# A nanobody against RKP, one mutation at a time

Our starting design was a nanobody of 123 residues, modelled against part of RKP, an E3 ubiquitin-protein ligase from Arabidopsis thaliana. Every structure and binding effect we will discuss was computed, and none was measured in an experiment.

The target sequence: KLHGDLDVSVSQREGISVVHHGVGPPIVGLEEFSICGDIRIVKPPLVLESLALFSSARANACIWKGKWMYEVALETSGIQQLGWATLACPFTDQKGVGDADDSYAFDGRRVSKWNKEAEPYGQSWVAGDVIGCCIDLNCDEIYFYRNGVSLGAAFTGIRKLGPGFGYYPAISLSQGERCELNFGAYPF

The starting nanobody: QVQLQESGGGLVQAGGSLRLSCTTSGFNFKHIAFSWFRQAPGEEREFVGAISWSGGETDYADSVKGRFTISRDNAKNTFYLQMNSLKTEDTAVYYCAADRQLEYTSPSEYDYWGQGTQVTVSS

Predicted complex (target, then binder):
């Protein structure tokens, strides 16, 4: 098992400090070869737009211990599924982050959290909002922030099964949805 | 392959009832909102009713409120239109339509349609 330290930002928003333990490149980006659907990518900053009816992507780094946070600045306010997925989580033109049991998502258009099924969670979002996506593998929790304010724990007892259980930042976008990703290259 | 297939249409006398089914495949059904539309000869398709992706919200055209009920069965990947107290004005081809994003009242906003099923209400 390869171990690497990600020098990912420590968040100071709302007094939260995040320390990451994972494997990946020094500067985390998108894993472009595994994109499902069709995503237009603009760099810098990292801006994604879905050109297909439904598109999904992962970062090129994962975490199996400690805490990690990334941020999504919403340019549009429709259906997006923001969260975390394992490498093995299947993405298809019909399934994305939160549809399989090894993935977890927040969707502020439908005000729901997804892990196989939807449950009410969080607040509706608008363009210009910044969504914090947090995973805490010391406590086995996933939680989200909207504009620096906690939405509460979304998931507890998150899945830890066998080799390859590490979690990647992962997002799904409905057609025409746009967002900017910050994996910690810039202050939160 | 995404498919929608309507069934259950036919000839019925005014005041009668009919239940239409829309069976789907290739969708992640639990994410999908569904709508029924209808089209009478020489007219444009008109909204009949919709049901949200969660099943918790329904909406109906004024002309059918209180007479028609939409439901969904996630186990069977099927959504239904129960039509009661039918009138001759309900004669039309009925279409089911699906959209992953949101339920809409305008036909131009739907990506997936069934082939239609004829409902004829005789006096």
């Amino acid at each position: 098992k390869l171990h690497g330290d990600l020098d990912v930002s420590v968040s100071q928003r709302e007094g939260i400090s995040v320390v990451h333990h994972g494997v990946g490149p020094p500067i985390v980006g998108l894993e472009e070869f595994s994109i499902c659907g069709d995503i237009r990518i603009v760099k810098p900053p990292l801006v994604l737009e879905s050109l297909a009816l439904f598109s999904s992507a992962r970062a090129n780094a994962c975490i199996w211990k400690g805490k990690w946070m990334y941020e999504v600045a919403l340019e549009t306010s429709g259906i997006q599924q923001l969260g975390w997925a394992t490498l093995a989580c299947p993405f298809t033109d019909q399934k994305g982050v939160g549809d399989a049991d090894d993935s977890y998502a927040f969707d502020g258009r439908r005000v729901s959290k997804w892990n196989k099924e939807a449950e009410p969670y969080g607040q509706s979002w608008v363009a210009g909002d910044v969504i914090g996506c947090c995973i805490d593998l010391n406590c086995d929790e996933i939680y989200f922030y909207r504009n620096g304010v906690s939405l509460g724990a979304a998931f507890t007892g998150i899945r830890k099964l066998g080799p390859g259980f590490g979690y990647y930042p992962a997002i799904s976008l409905s057609q025409g949805e746009r967002c900017e990703l910050n994996f910690g290259a810039y202050p939160f | 392959q995404v498919q929608l297939q309507e069934s259950g249409g036919g000839l019925v006398q005014a005041g009668g009832s009919l239940r239409l089914s829309c069976t789907t495949s290739g969708f992640n059904f639990k994410h999908i909102a569904f709508s029924w539309f209808r089209q009478a000869p020489g007219e444009e398709r008109e909204f009949v009713g919709a049901i949200s992706w969660s099943g918790g919200e329904t909406d109906y055209a004024d002309s059918v409120k209180g007479r028609f009920t939409i439901s969904r069965d996630n186990a069977k990947n099927t959504f239904y239109l129960q039509m009661n107290s039918l009138k001759t004005e309900d004669t039309a081809v009925y279409y089911c339509a699906a959209d992953r994003q949101l339920e809409y009242t305008s036909p131009s906003e739907y990506d997936y349609w069934g082939q239609g099923t004829q409902v004829t209400v005789s006096s």

Numbering runs sequentially along each chain, without an antibody scheme. All three of the binder's recognition loops met the target. In CDR1, Asn28 lay against target Gln94 and hydrogen-bonded to target Asp99. Binder Lys30 formed a salt bridge with target Glu117 and a hydrogen bond to the backbone of target Lys116. Next door, His31 hydrogen-bonded to the target's Asp99 and Arg110 and rested on its Trp114.

From CDR2, Trp53 covered target Arg110, Trp114 and Ala118. In CDR3, Arg100 leaned on target Phe54 and hydrogen-bonded to target Gln81, while Gln101 and Leu102 met target Ile79 and Arg109, respectively.

## Round 1: Lys30Asp

We begin in CDR1 with Lys30Asp, which was predicted to impair binding relative to the starting design. The lysine had offered a positive charge to target Glu117, and aspartate is both shorter and negative. An attraction may therefore have become a repulsion, although the variant could not be placed reliably enough to tell. The starting design remained the running best.

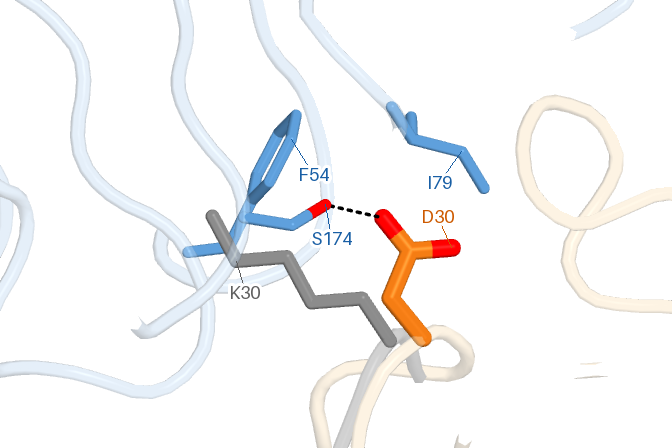
Lys30Asp, with the old binder laid onto the new pose, the old side chain in gray, the new one in orange, and target Phe54, Ile79 and Ser174 in blue. Each close-up shows one of several predicted models, with close polar atoms joined by dashes; the text follows the consensus of the predictions, so the two can differ.

## Round 2: Asn28Ser

With Asn28Ser, predicted affinity was lower. The asparagine had touched target Gln94 while hydrogen-bonding to target Asp99. Serine can form hydrogen bonds too, but it may be too short to serve both partners. No dependable pose emerged to check that idea, and the mutation was dropped.

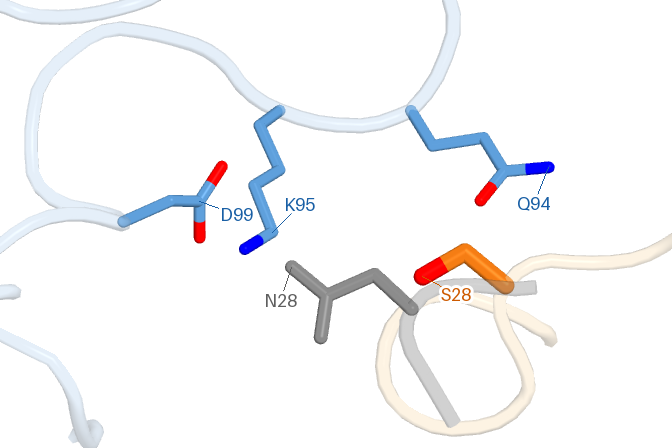
Asn28Ser, shown with target Gln94, Lys95 and Asp99.

## Round 3: Asn28Gln

Asn28Gln was also predicted to impair binding. Glutamine keeps the amide but carries it one carbon farther out, which might put it out of register with target Gln94 and Asp99. Its placement was uncertain, but having an amide was apparently not enough. The running best stayed as it was.

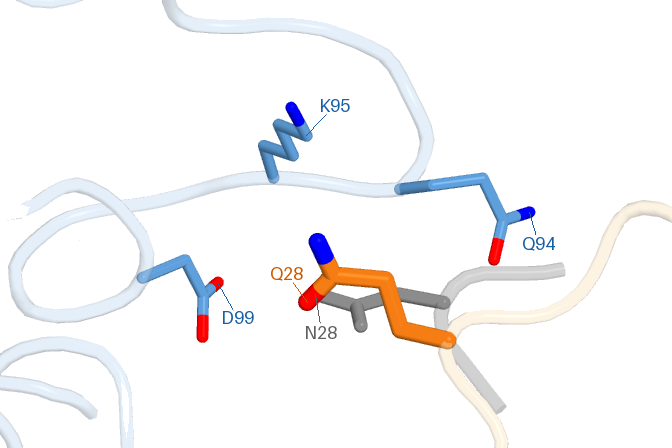
Asn28Gln, shown with target Gln94, Lys95 and Asp99.

## Round 4: Asn28Asp

Asn28Asp gave slightly higher predicted affinity. Aspartate has nearly the shape of asparagine, and it kept the contact with target Gln94 while adding a salt bridge to target Lys95. In exchange, the hydrogen bond to target Asp99 gave way to two negative charges sitting close together.

Binder Lys30 changed partners as well. It lost its salt bridge with target Glu117, settled against target Trp114 and Lys116, and came near the like charge of target Lys95. These trades may explain why the gain was small. Asn28Asp was carried forward in the new running best.

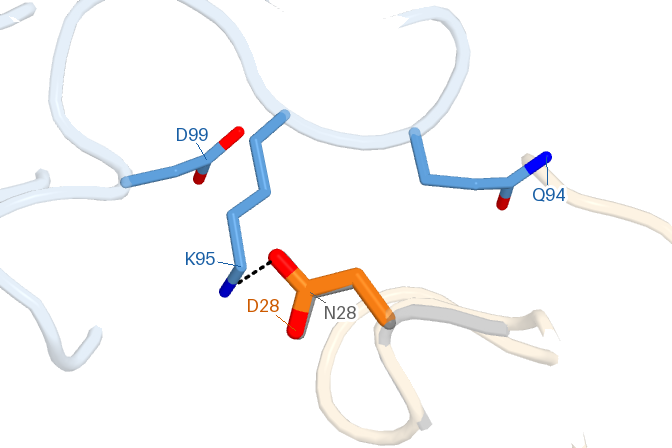
Asn28Asp, shown with target Gln94, Lys95 and Asp99.

## Round 5: Lys30Met

For Lys30Met, predicted affinity was far lower than for the running best. You might have expected methionine to preserve the packing on target Trp114 and Lys116 while easing the repulsion from target Lys95. Yet the variant had no trustworthy pose, and the old contacts do not explain so large a loss. Taken with Lys30Asp, the result suggests that the charged tip of lysine mattered. Lys30 stayed.

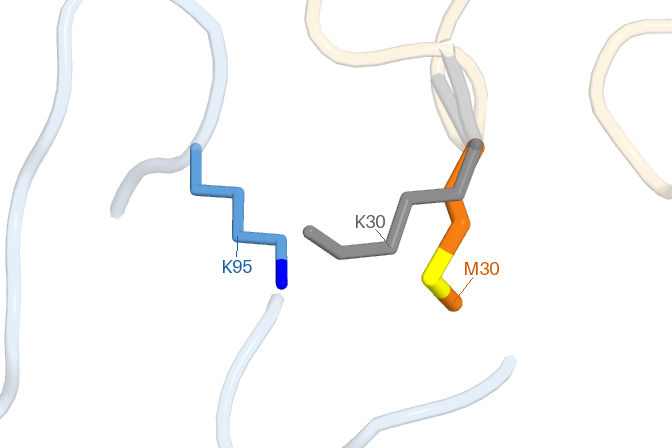
Lys30Met, with the old binder laid onto the new pose and target Lys95 drawn.

## Round 6: Arg100His

Over in CDR3, Arg100His was predicted to impair binding severely. In the running best, the arginine lay on target Phe54 and hydrogen-bonded to the backbone of target Gln94, despite the positive charge of target Arg110 nearby. Histidine is shorter and usually neutral, so it plausibly could not span those partners. Its own contacts were unresolved, and it was set aside.

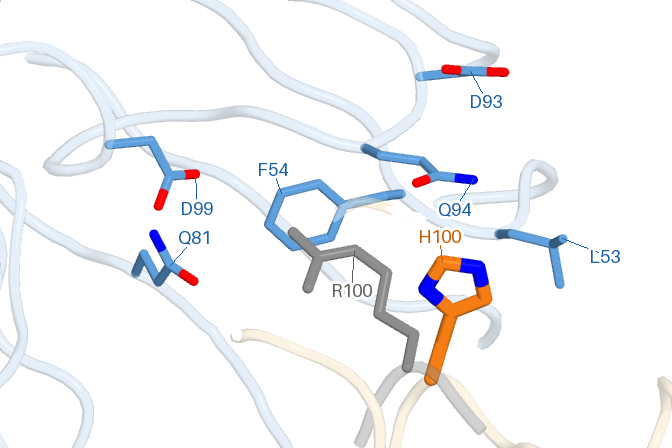
Arg100His, with target residues including Phe54, Gln81, Gln94 and Asp99.

## Round 7: Arg100Lys

Arg100Lys likewise left predicted affinity far lower. Lysine keeps the charge and much of the length, but it lacks the flat guanidinium group that lets arginine lie against a ring and donate several hydrogen bonds. With no reliable structure, we can only infer that charge alone was insufficient between target Phe54 and Gln94. The arginine was retained.

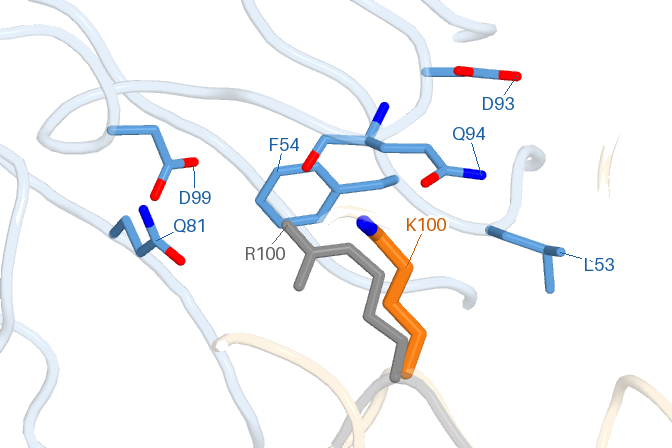
Arg100Lys, with target residues including Phe54, Gln81, Gln94 and Asp99.

## Round 8: Arg100Ile

Next came Arg100Ile, and predicted affinity was again much lower. A hydrophobic side chain could in principle suit target Phe54, but isoleucine is short and branched, with nothing to donate to the backbone of target Gln94. How this variant sat remained unclear, and the running best was unchanged.

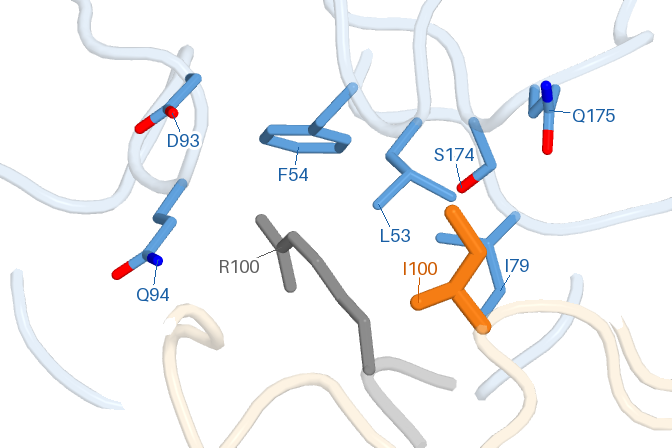
Arg100Ile, with target residues including Leu53, Phe54, Ile79 and Gln94.

## Round 9: Gly26Ser

Back in CDR1, Gly26Ser was predicted to impair binding greatly. The glycine had only grazed target Gln94, and the serine variant could not be positioned with confidence, so contacts do not account for the result. Glycine can adopt backbone angles that are costly for other residues, and the loop may have depended on that. Gly26 was kept.

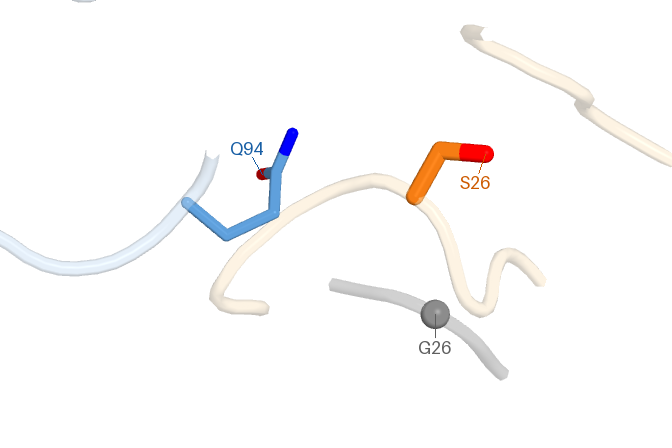
Gly26Ser, shown with target Gln94.

## Round 10: Ile32Phe

Ile32Phe was predicted to improve binding. The isoleucine had made no consistent contact with the target, and the phenylalanine merely brushed target Gln94. Notice the binder's neighbouring residues, though. Asp28 gained a backbone hydrogen bond to target Gln94, and His31 gained one to target Arg110, while Lys30 stopped resting on target Lys116.

The larger ring may have helped indirectly, by supporting CDR1 in a shape that fitted the target more closely. Ile32Phe joined Asn28Asp in the running best.

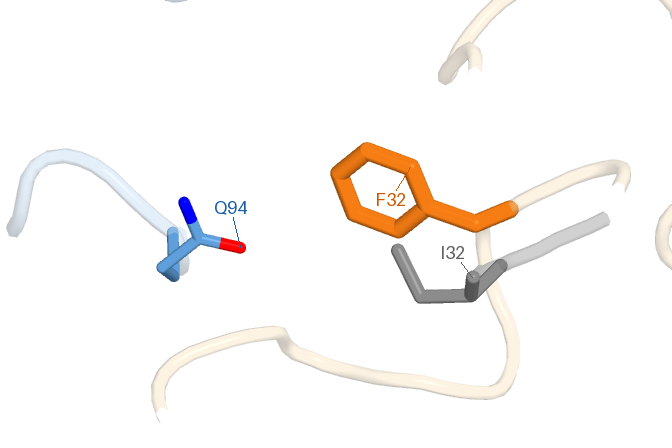
Ile32Phe, shown with target Gln94.

## Round 11: Gly26Glu

Gly26Glu made predicted affinity far lower and was discarded. Once more, the glycine had only a faint contact with target Gln94 to lose, and its replacement gave no convincing pose. A small neutral side chain and a longer charged one had now fared alike, which points toward a need for glycine's backbone freedom or tiny size.

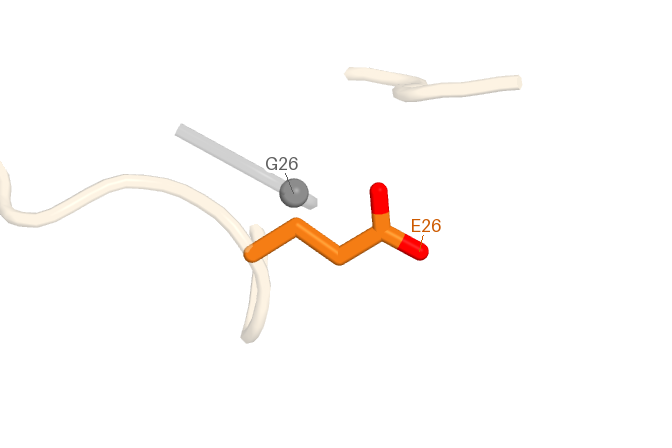
Gly26Glu, with no target residue near enough to be drawn.

## Round 12: Gln101Ser

With Gln101Ser, predicted affinity was essentially unchanged. The glutamine had lain against target Ile79 and Ser174, whereas serine hardly reached Ile79. Since giving up that packing cost so little, it probably offered little net benefit. The running best kept its glutamine.

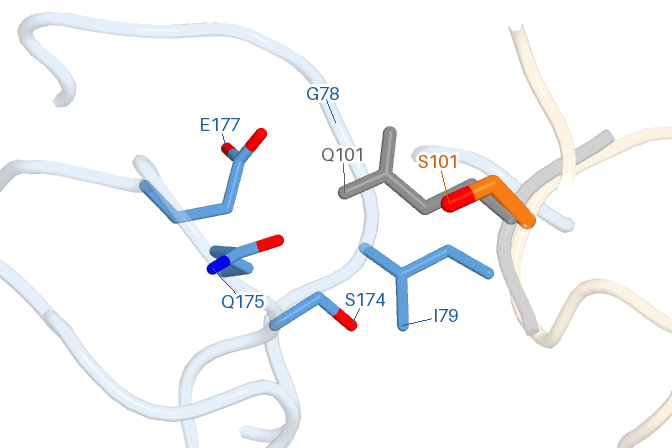
Gln101Ser, with target residues including Ile79, Ser174 and Gln175.

## Round 13: Gln101Gly

Gln101Gly was predicted to improve binding by a large margin. Glycine gave up the same packing on target Ile79 and Ser174, and only skimmed target Ile79 and Arg110. However, binder Leu102 now settled onto target Ile79, pairing two hydrophobic side chains, and binder Lys30 came to rest against target Glu117.

Shortening the side chain to serine had not helped, so the likelier explanation is something particular to glycine. It may have let CDR3 bend in a way that brought the leucine into place. Gln101Gly was carried into the running best.

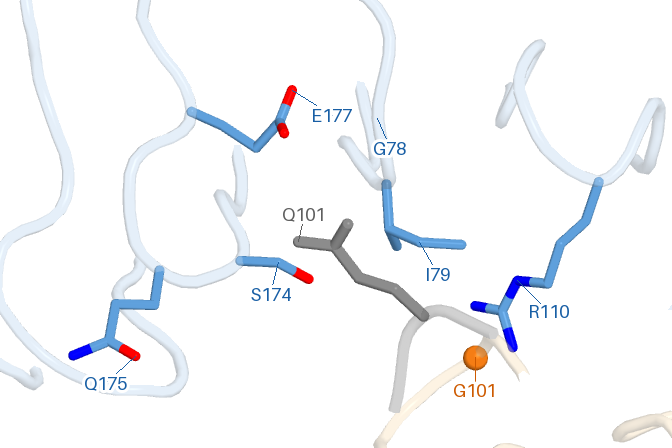
Gln101Gly, with target residues including Ile79, Arg110 and Ser174.

## Round 14: Arg100Trp

For Arg100Trp, predicted affinity was far lower. By this stage the arginine rested on target Phe54, hydrogen-bonded to target Gln81 and the backbone of target Gln94, and formed a salt bridge with target Asp99. Tryptophan lay against the target's Leu53, Phe54 and Gln94 and hydrogen-bonded to its Ser174, but kept none of arginine's polar links.

The effects spread to CDR1. Binder Gly26 gained a backbone hydrogen bond to target Gln94, and binder Lys30 gained a salt bridge to target Asp99 while leaving target Glu117. Binder Asp28 lost its packing on target Gln94, and binder His31 lost its backbone hydrogen bond to target Arg110. A broad aromatic surface apparently could not replace arginine's polar network, and the mutation was not kept.

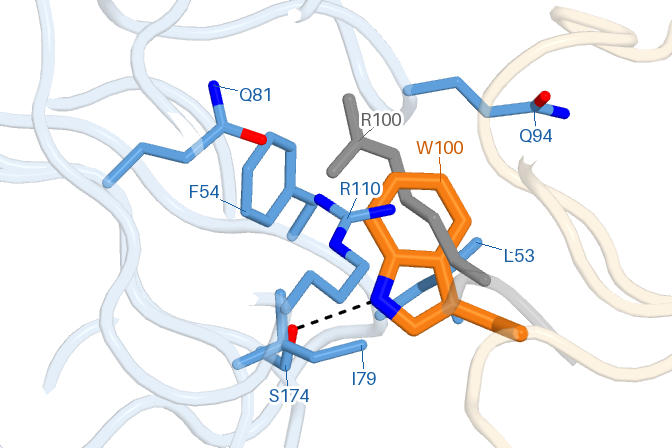
Arg100Trp, with target residues including Leu53, Phe54, Gln81, Gln94 and Ser174.

## Asn28Asp+Ile32Phe+Gln101Gly

The best design of the series was Asn28Asp+Ile32Phe+Gln101Gly. Its predicted affinity was far higher than that of the start, and its interface was modelled with confidence.

Its sequence: QVQLQESGGGLVQAGGSLRLSCTTSGFDFKHFAFSWFRQAPGEEREFVGAISWSGGETDYADSVKGRFTISRDNAKNTFYLQMNSLKTEDTAVYYCAADRGLEYTSPSEYDYWGQGTQVTVSS

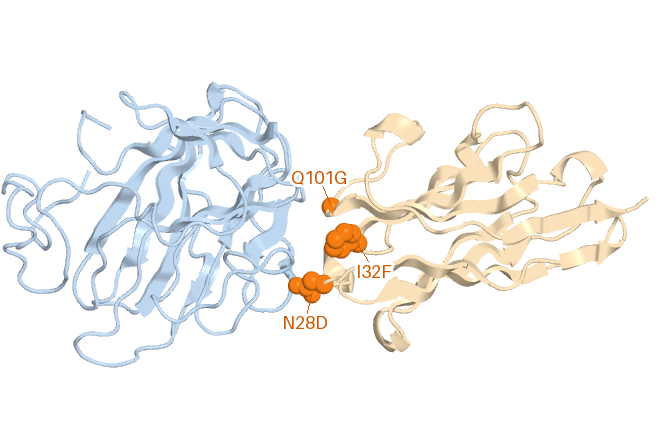
The whole final complex, with the target in pale blue, the binder in pale orange, and the side chains of Asn28Asp+Ile32Phe+Gln101Gly as orange spheres.

So what does this target want from a binder? The predictions favored arginine at binder position 100, where one side chain could lie on target Phe54 and also reach target Gln81, Gln94 and Asp99. In CDR1, they favored lysine at 30, beside target Trp114, Lys116 and Glu117, and phenylalanine at 32, which ended up against target Gln94. At binder position 28 they preferred an asparagine-sized side chain, with a slight edge for aspartate opposite target Lys95. Glycine was favored at binder positions 26 and 101, probably for the loop shapes it allows.

The rest of the modelled interface came from binder His31 and Trp53 around target Arg110 and Trp114, binder Leu102 on target Ile79 and Arg109, and binder Asp111 and Tyr112 on target Leu53. Those positions were never varied, so their preferences remain open.

On the binder, the predictions argued against serine or glutamate at 26, serine or glutamine at 28, and aspartate or methionine at 30. They also went strongly against every replacement tried for Arg100, even the lysine that kept its charge.